# Side-chain edits to an antibody Fv against a bacterial ferredoxin domain

The site on this target mixes acidic and basic side chains with exposed backbone and small hydrophobic patches, much of it on cysteine-bearing loops. A binder has to pair those charges and cover the nonpolar surface without leaving polar groups buried and unpartnered.

The target is a 4Fe-4S ferredoxin-type domain-containing protein from Candidatus Baumannia cicadellinicola. All structures and binding effects described here are computed, not measured.

Target: MFVETVSFLNKVKYEPLMNKTQVAWINEADCIGCTKCIQLCPVNAIIGTRKAVHTVVRDLCTGCARCIYPCPTDCVVMR

Starting Fv: VH: QVQLVESGAEVKKPGSSVKVSCKASGGDFEYLRVSWVRQAPGRGLEWMGRFRRLYGIPNYAQNFPGRVTITADKSTSTVYMELRSLTSDDTAVYYCARIYGRSALDVWGQGTMVTVSS VL: AIRMTQSPSTLSASVGDRVTITCRASQTDYDYVAWYQQKPGKAPKLLIYDTDNLQSGVPSRFSGSGSGTEFTLTISSLQPDDFATYYCQQIDDDGYLTFGQGTRLEIK

Predicted complex (target, then binder):
């Protein structure tokens, strides 16, 4: 469904605001590329390699927040 | 523009504890990342630990096993560092500093002199 | 934990000299080294972040470089205001910060 949303950005339909699930977001300017967040993501929603900045694929993220705790620079937030 | 203001100088006896405060202004305290760094007279900089405001669990340098506690009070925008079981080797200036970006400390408090003497 | 060893420990130089301070890490980790200047009685001042980025307000005669285990701070033409102590600093996988032992730059 998020793919449909991205594919049809000009014609996006949405439900009224309900209890939206927050997803993880990585502040890339603060990321050192330690890979700890990838190792904990149960749905493989994070892409990156060691020493490269990491990013969350929003459509895959379930909002479990497991990736926040291990981050050595506190660059992962839920939003 | 973030500013960090520390509490005043202290004189302590061996075996006691000291708690230094670091009041932040000019920024969003929710996202403030703070390290504590000390410097003995004539010596280099020594990292003590950092507060992880958003995620709740501080990191402490291994050189202070069980002796350092770093806490914060959102209502006063203040970060605290408590060092327990003081010895004369703990005589130093204690700095709080904002972590900016990946690793750098770009804003520093003015430093708090702690003197431990009998 | 990463150890950072600076060389030299003390450097004597004259105004106008090009000076280089080296910081060696005990192991390869991140290329996110910071450099600080400190004058007596004052807090350190950030000069360089992420190895080679000049902090806002710092004169362009300061530059940083390096990768892997060896990092340098260079002052291209030394000025009277530059006589101070300089520290490097790195971050490890766990977010621990480590400072070099410092380099005192003094007038010759």
């Amino acid at each position: 469904m998020f793919v449909e949303t991205v594919s049809f950005l000009n014609k996006v339909k949405y439900e009224p605001l309900m209890n939206k699930t927050q997803v993880a977001w990585i502040n890339e300017a603060d990321c050192i590329g330690c890979t700890k967040c990838i190792q904990l993501c149960p749905v493989n929603a994070i892409i990156g390699t060691r020493k490269a900045v990491h990013t969350v694929v929003r459509d895959l993220c379930t909002g479990c927040a497991r990736c926040i705790y291990p981050c050595p620079t506190d660059c992962v937030v839920m939003r | 523009q973030v500013q960090l203001v520390e509490s005043g100088a202290e004189v302590k006896k061996p075996g006691s504890s000291v708690k230094v405060s670091c009041k932040a202004s000019g920024g969003d305290f929710e996202y403030l990342r703070v390290s504590w760094v000390r410097q003995a007279p004539g010596r280099g900089l020594e990292w003590m630990g950092r507060f992880r405001r958003l995620y709740g669990i501080p990191n402490y340098a291994q050189n202070f096993p069980g002796r350092v506690t770093i806490t914060a009070d959102k209502s006063t925008s203040t970060v605290y560092m408590e060092l327990r079981s003081l010895t004369s080797d703990d005589t130093a200036v204690y700095y709080c500093a904002r972590i900016y970006g990946r690793s750098a400390l770009d804003v520093w408090g003015q430093g708090t002199m702690v003197t431990v003497s009998s | 934990a990463i150890r950072m060893t600076q060389s030299p420990s003390t450097l004597s130089a004259s105004v106008g000299d090009r000076v280089t301070i080296t910081c060696r890490a005990s192991q390869t980790d991140y290329d996110y080294v910071a450099w600080y200047q400190q004058k007596p009685g004052k807090a350190p001042k950030l000069l360089i972040y992420d190895t080679d980025n000049l902090q806002s307000g710092v004169p362009s005669r300061f530059s940083g470089s390096g990768s892997g285990t060896e990092f340098t701070l260079t002052i291209s033409s030394l000025q009277p205001d530059d006589f101070a102590t300089y520290y490097c600093q790195q971050i490890d996988d766990d977010g621990y910060l480590t400072f070099g032992q410092g380099t005192r730059l003094e007038i010759k």

Residues are numbered sequentially along each chain, not by an antibody scheme. Each mutant is made from the baseline, the best design so far, and compared with it.

## 1. VH arginine 33 to lysine

The mutant carrying VH arginine 33 to lysine is predicted to match the baseline in binding. In CDR-H1, Arg33 packs against target Asp30 and Asp74, forms a salt bridge with Asp30 and hydrogen-bonds to the Thr73 backbone. Lysine keeps all of this except the packing on Asp30, and adds a hydrogen bond to the Asp74 backbone. Either long cation seems to suit this acidic patch. Arginine stays.

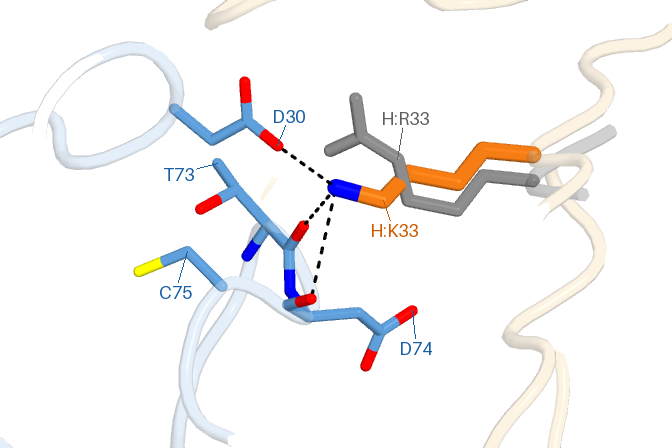
VH arginine 33 to lysine, with the old side chain in gray, the new one in orange and target Asp30, Thr73 and Asp74 in blue. The close-ups each come from a single predicted structure, whose polar contacts are dashed; the text counts only contacts that most of the models share.

## 2. VL glycine 95 to aspartate

With VL glycine 95 changed to aspartate, the binder is expected to bind less tightly. Gly95, in CDR-L3, only grazes target Pro72. The mutant has no reliably modelled pose, so its contacts cannot be interpreted, although the loop may simply accommodate a side chain poorly here. Glycine is retained.

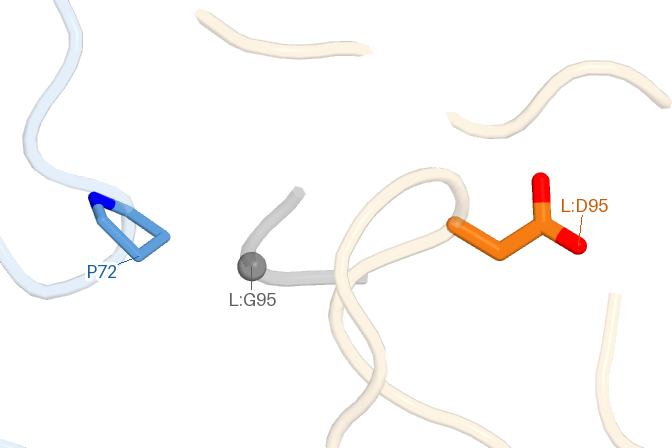
VL glycine 95 to aspartate, overlaid on the baseline pose near target Pro72.

## 3. VH arginine 52 to phenylalanine

Changing VH arginine 52 to phenylalanine raises predicted binding. In CDR-H2, Arg52 forms a salt bridge with target Asp74 and hydrogen-bonds to the backbone of Tyr69 and Cys71. Phenylalanine gives up these bonds, still packs on Asp74 and reaches Val77.

Nearby, VH Arg50 gains a hydrogen bond to the target Cys71 backbone and packs on Pro72, while VH Leu54 meets Val77. The ring probably helps by covering nonpolar surface while Arg50 takes over part of the polar role. This mutant becomes the baseline.

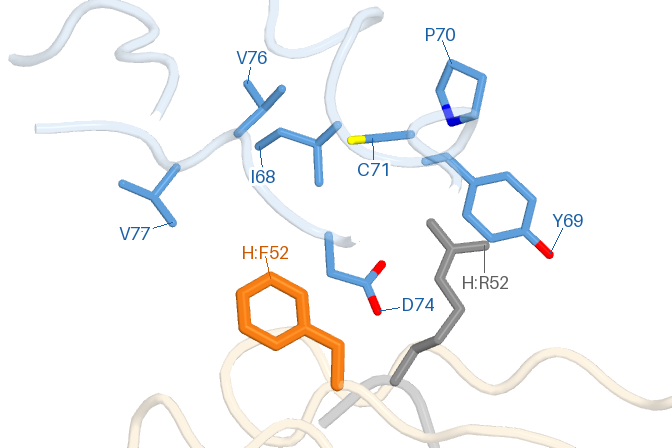
VH arginine 52 to phenylalanine, shown with target Tyr69, Cys71, Asp74 and Val77.

## 4. VH tyrosine 55 to phenylalanine

The mutant carrying VH tyrosine 55 to phenylalanine underperforms the baseline in predicted binding. Tyr55, in CDR-H2, packs on target Ile68 and Val77 and hydrogen-bonds to the Met78 backbone. Phenylalanine keeps only the Ile68 contact, and VH Tyr31 also loses touch with Val77. The hydroxyl likely anchors the ring against this target strand. Tyrosine stays.

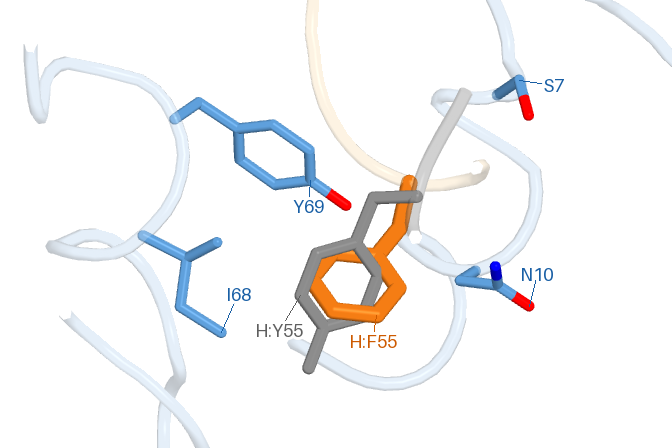
VH tyrosine 55 to phenylalanine, with the baseline binder overlaid on the new pose near target Ile68 and Tyr69.

## 5. VL valine 33 to leucine

With VL valine 33 changed to leucine, the binder is expected to bind about as tightly as before. Neither side chain at this CDR-L1 position makes steady contact with the target, consistent with a conservative change having little effect. The edit is not carried forward.

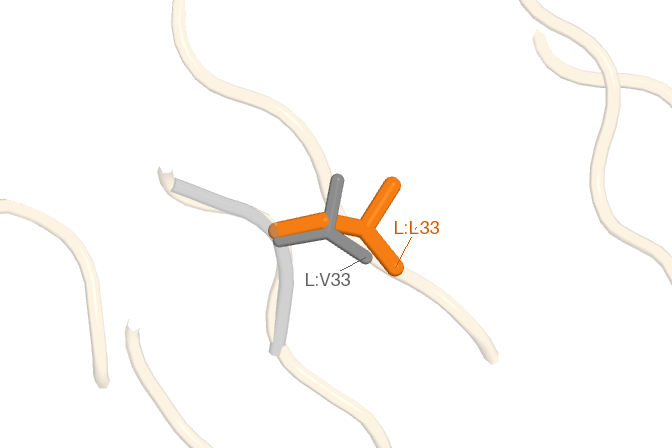
VL valine 33 to leucine, with no target residue close enough to draw.

## 6. VH tyrosine 55 to glycine

Changing VH tyrosine 55 to glycine lowers predicted binding. The packing on target Ile68 and Val77 and the bond to Met78 all disappear. VH Phe52 also loses Val77, and VH Arg50 loses its hydrogen bond to Cys71 and its salt bridge with Asp74. These wider losses suggest that Tyr55 helps seat the whole loop. The baseline is unchanged.

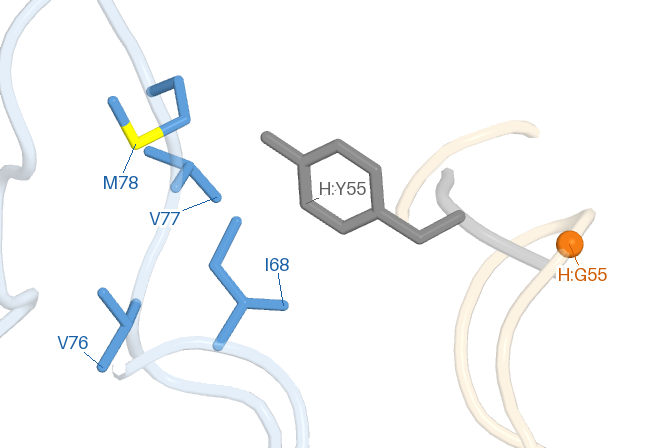
VH tyrosine 55 to glycine, shown with target Ile68, Val77 and Met78.

## 7. VH isoleucine 57 to alanine

The mutant carrying VH isoleucine 57 to alanine falls below the baseline in predicted binding. Ile57, in CDR-H2, packs on target Tyr69, which the shorter alanine scarcely reaches. VH Phe52 gains contact with Pro72, but VH Tyr31, Arg33 and Arg50 lose contacts with target Val77, Asp30 and Cys71, respectively. Hydrophobic bulk seems necessary to meet the tyrosine ring, and isoleucine stays.

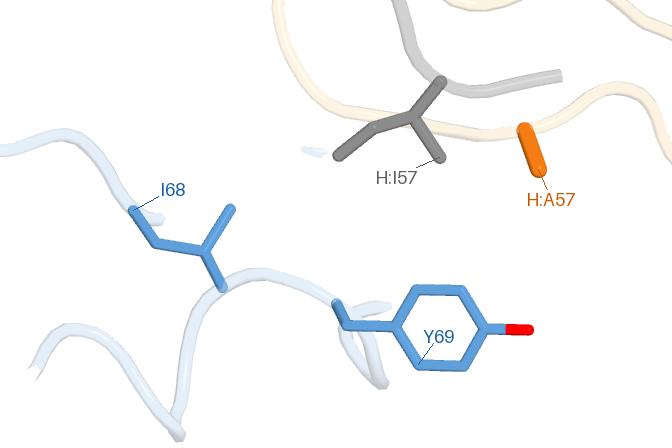
VH isoleucine 57 to alanine, beside target Ile68 and Tyr69.

## 8. VH phenylalanine 29 to leucine

With VH phenylalanine 29 changed to leucine, the binder is expected to bind more tightly. Neither residue makes steady contact with the target, so the contacts do not explain the gain. An indirect effect on the shape of CDR-H1 is possible. This mutant becomes the baseline.

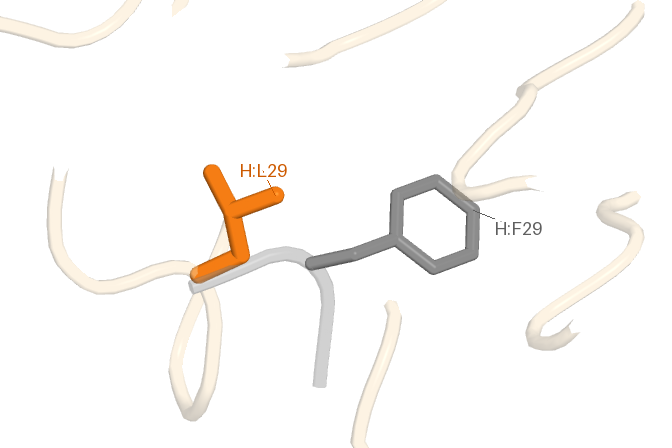
VH phenylalanine 29 to leucine, with no target residue within drawing range.

## 9. VH tyrosine 55 to phenylalanine

Changing VH tyrosine 55 to phenylalanine, now alongside VH Leu29, sharply lowers predicted binding. The ring packs on target Ile68, Tyr69 and Asp74 but again loses Val77 and the Met78 hydrogen bond. VH Phe52 gains Pro72 and Thr73, while VH Tyr31 loses Val77 and VH Arg33 no longer packs on Asp30 or Asp74. The new packing apparently cannot replace the hydroxyl's anchoring role. Tyrosine is retained.

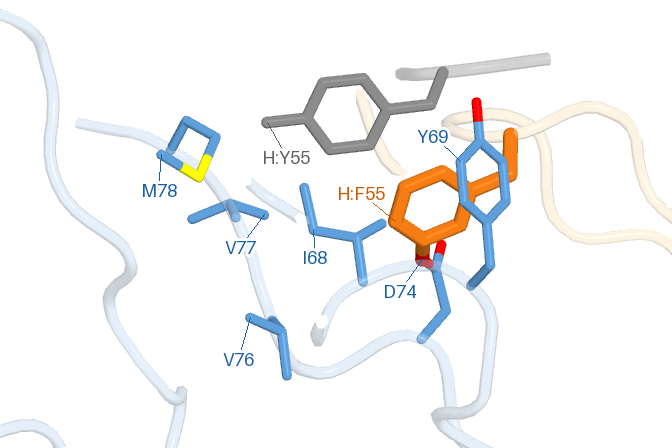
VH tyrosine 55 to phenylalanine, shown with target Ile68, Tyr69, Asp74, Val77 and Met78.

## 10. VH glycine 101 to lysine

The mutant carrying VH glycine 101 to lysine falls far short of the baseline in predicted binding. Gly101, in CDR-H3, lightly touches target Ala29 and Asp30. Lysine packs on Ala29 but forms no salt bridge with Asp30.

The VH Arg102 backbone gains a hydrogen bond to Asp30, and VH Phe52 meets Pro72 and Thr73. However, VH Arg33 loses its packing on Asp30 and Asp74, and VH Tyr31 loses Val77. The long side chain may disturb a close fit. Glycine stays.

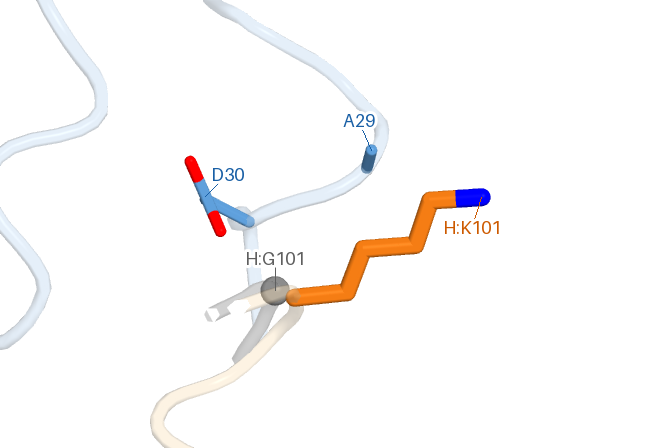
VH glycine 101 to lysine, beside target Ala29 and Asp30.

## 11. VH isoleucine 99 to arginine

With VH isoleucine 99 changed to arginine, the binder is expected to bind more tightly. Ile99, in CDR-H3, has no steady target contact, and arginine only brushes target Pro72 and Thr73. Such light contact hardly accounts for the gain, but a positive charge may complement the nearby backbone carbonyls and acidic surface. This mutant becomes the baseline.

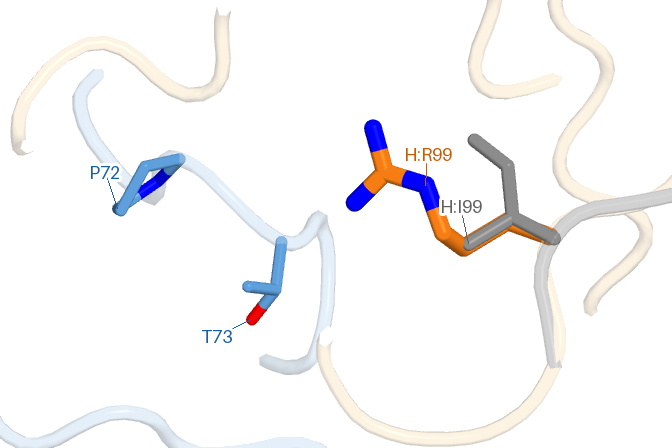
VH isoleucine 99 to arginine, near target Pro72 and Thr73.

## 12. VH arginine 99 to phenylalanine

Changing VH arginine 99 to phenylalanine greatly reduces predicted binding. The ring packs on target Thr73, which arginine only brushes. Yet VH Arg50 loses its bonds to Cys71 and Asp74, and VH Arg33 stops packing on Asp74. A bulky nonpolar group probably upsets this polar network. Arginine stays.

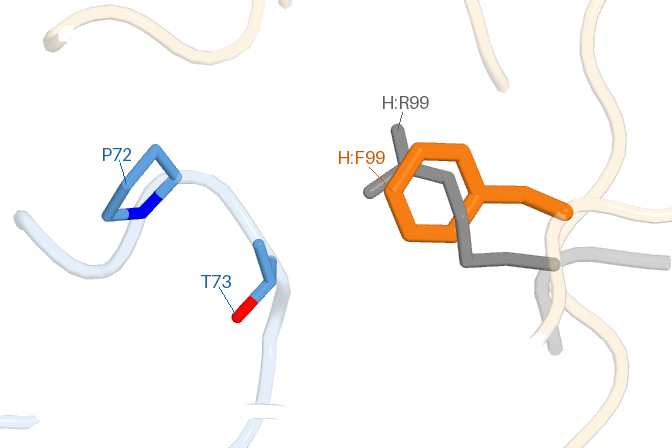
VH arginine 99 to phenylalanine, near target Pro72 and Thr73.

## 13. VL glycine 95 to serine

The mutant carrying VL glycine 95 to serine is predicted to bind far less well than the baseline. Serine packs on target Pro72, which glycine only grazes, and this alone does not explain the drop. Together with the aspartate result, it suggests that CDR-L3 needs glycine's small size or backbone freedom. Glycine is retained.

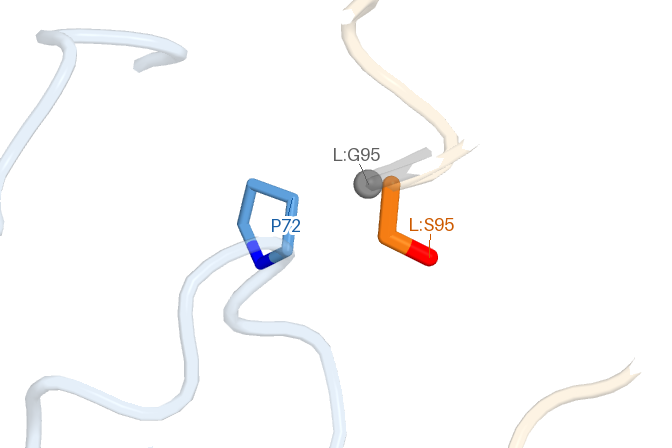
VL glycine 95 to serine, beside target Pro72.

## 14. VL aspartate 94 to glutamate

With VL aspartate 94 changed to glutamate, the binder is expected to bind about as tightly as the baseline. Both acids form a salt bridge from CDR-L3 to target Lys36, although the mutant loses the hydrogen bond from the VL Asp93 backbone to that lysine. Charge seems to matter more than length here. Aspartate stays.

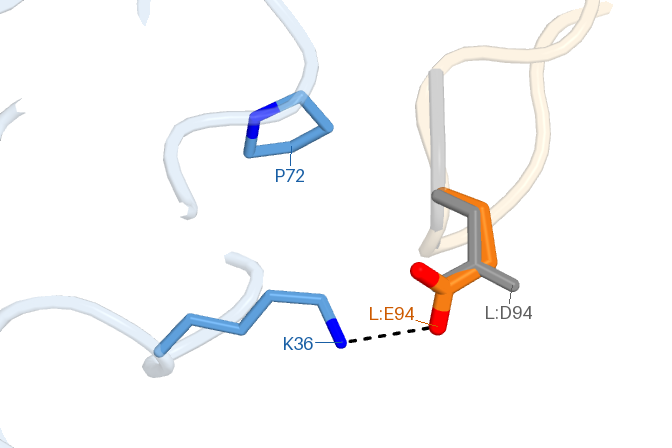
VL aspartate 94 to glutamate, shown with target Lys36 and Pro72.

## 15. VH arginine 99 to leucine

Changing VH arginine 99 to leucine sharply lowers predicted binding. Leucine loses arginine's light contact with target Pro72 and Thr73, and the pose shifts. VH Phe52 now packs on those residues, while VH Arg50 loses its contacts with Cys71, Pro72 and Asp74. Isoleucine, phenylalanine and leucine all trail arginine, suggesting a preference for charge or polarity over hydrophobic bulk. The edit is dropped.

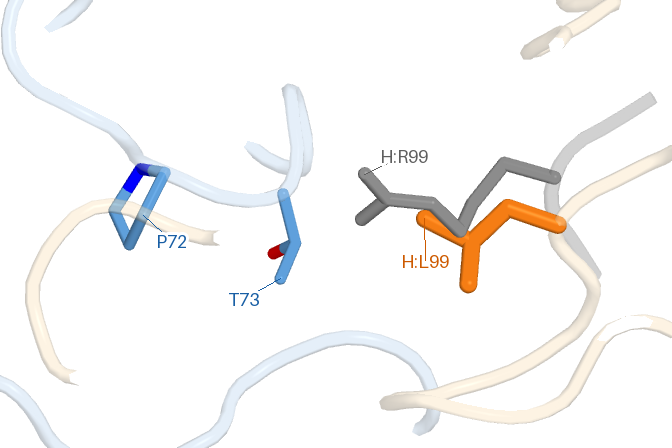
VH arginine 99 to leucine, near target Pro72 and Thr73.

## The best design

Mutant 11 is the best overall, combining three VH edits: phenylalanine 29 to leucine, arginine 52 to phenylalanine and isoleucine 99 to arginine. Its interface is modelled with confidence, and it is predicted to bind far better than the starting Fv.

Final Fv: VH: QVQLVESGAEVKKPGSSVKVSCKASGGDLEYLRVSWVRQAPGRGLEWMGRFFRLYGIPNYAQNFPGRVTITADKSTSTVYMELRSLTSDDTAVYYCARRYGRSALDVWGQGTMVTVSS VL: AIRMTQSPSTLSASVGDRVTITCRASQTDYDYVAWYQQKPGKAPKLLIYDTDNLQSGVPSRFSGSGSGTEFTLTISSLQPDDFATYYCQQIDDDGYLTFGQGTRLEIK

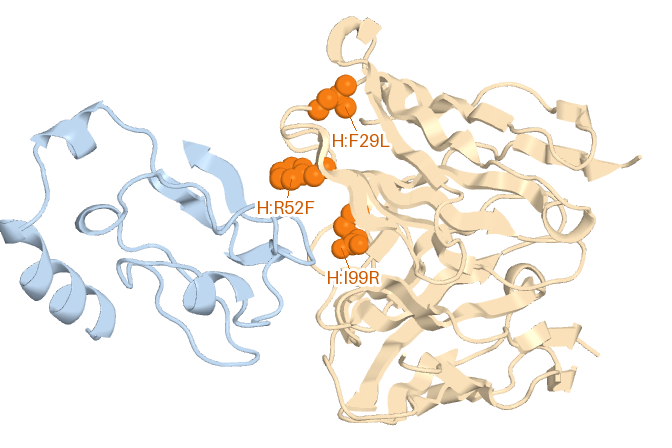
The final complex, with the target in pale blue, the binder in pale orange and the side chains that differ from the start as orange spheres.

## What this target wants from a binder

The predictions favor cations facing target Asp30, Asp74 and the neighboring backbone: arginine or lysine at VH 33, with VH Arg50 and Arg102 supplying further hydrogen bonds and packing. Beside them, they favor hydrophobic cover for target Ile68, Tyr69 and Val77 from VH Phe52, Tyr55 and Ile57, supported by VH Tyr31 and Leu54. Position 55 appears to need its hydroxyl as well as its ring. VH Arg99 and Leu29 are also favored, despite little or no direct contact.

On VL, Tyr30 and Tyr32 cover target Ile32, Asp93 pairs with target Arg50, and either acid at position 94 pairs with target Lys36. Of the contacting residues above, VH Tyr31, Arg50, Leu54 and Arg102 and VL Tyr30, Tyr32 and Asp93 are untested by edits, so their roles rest on the modelled structure.

The predictions argue against replacing VL Gly95, putting a long side chain at VH 101, trimming VH Tyr55 or Ile57, or making VH 99 hydrophobic. Extra packing is not favored when it costs the surrounding polar contacts.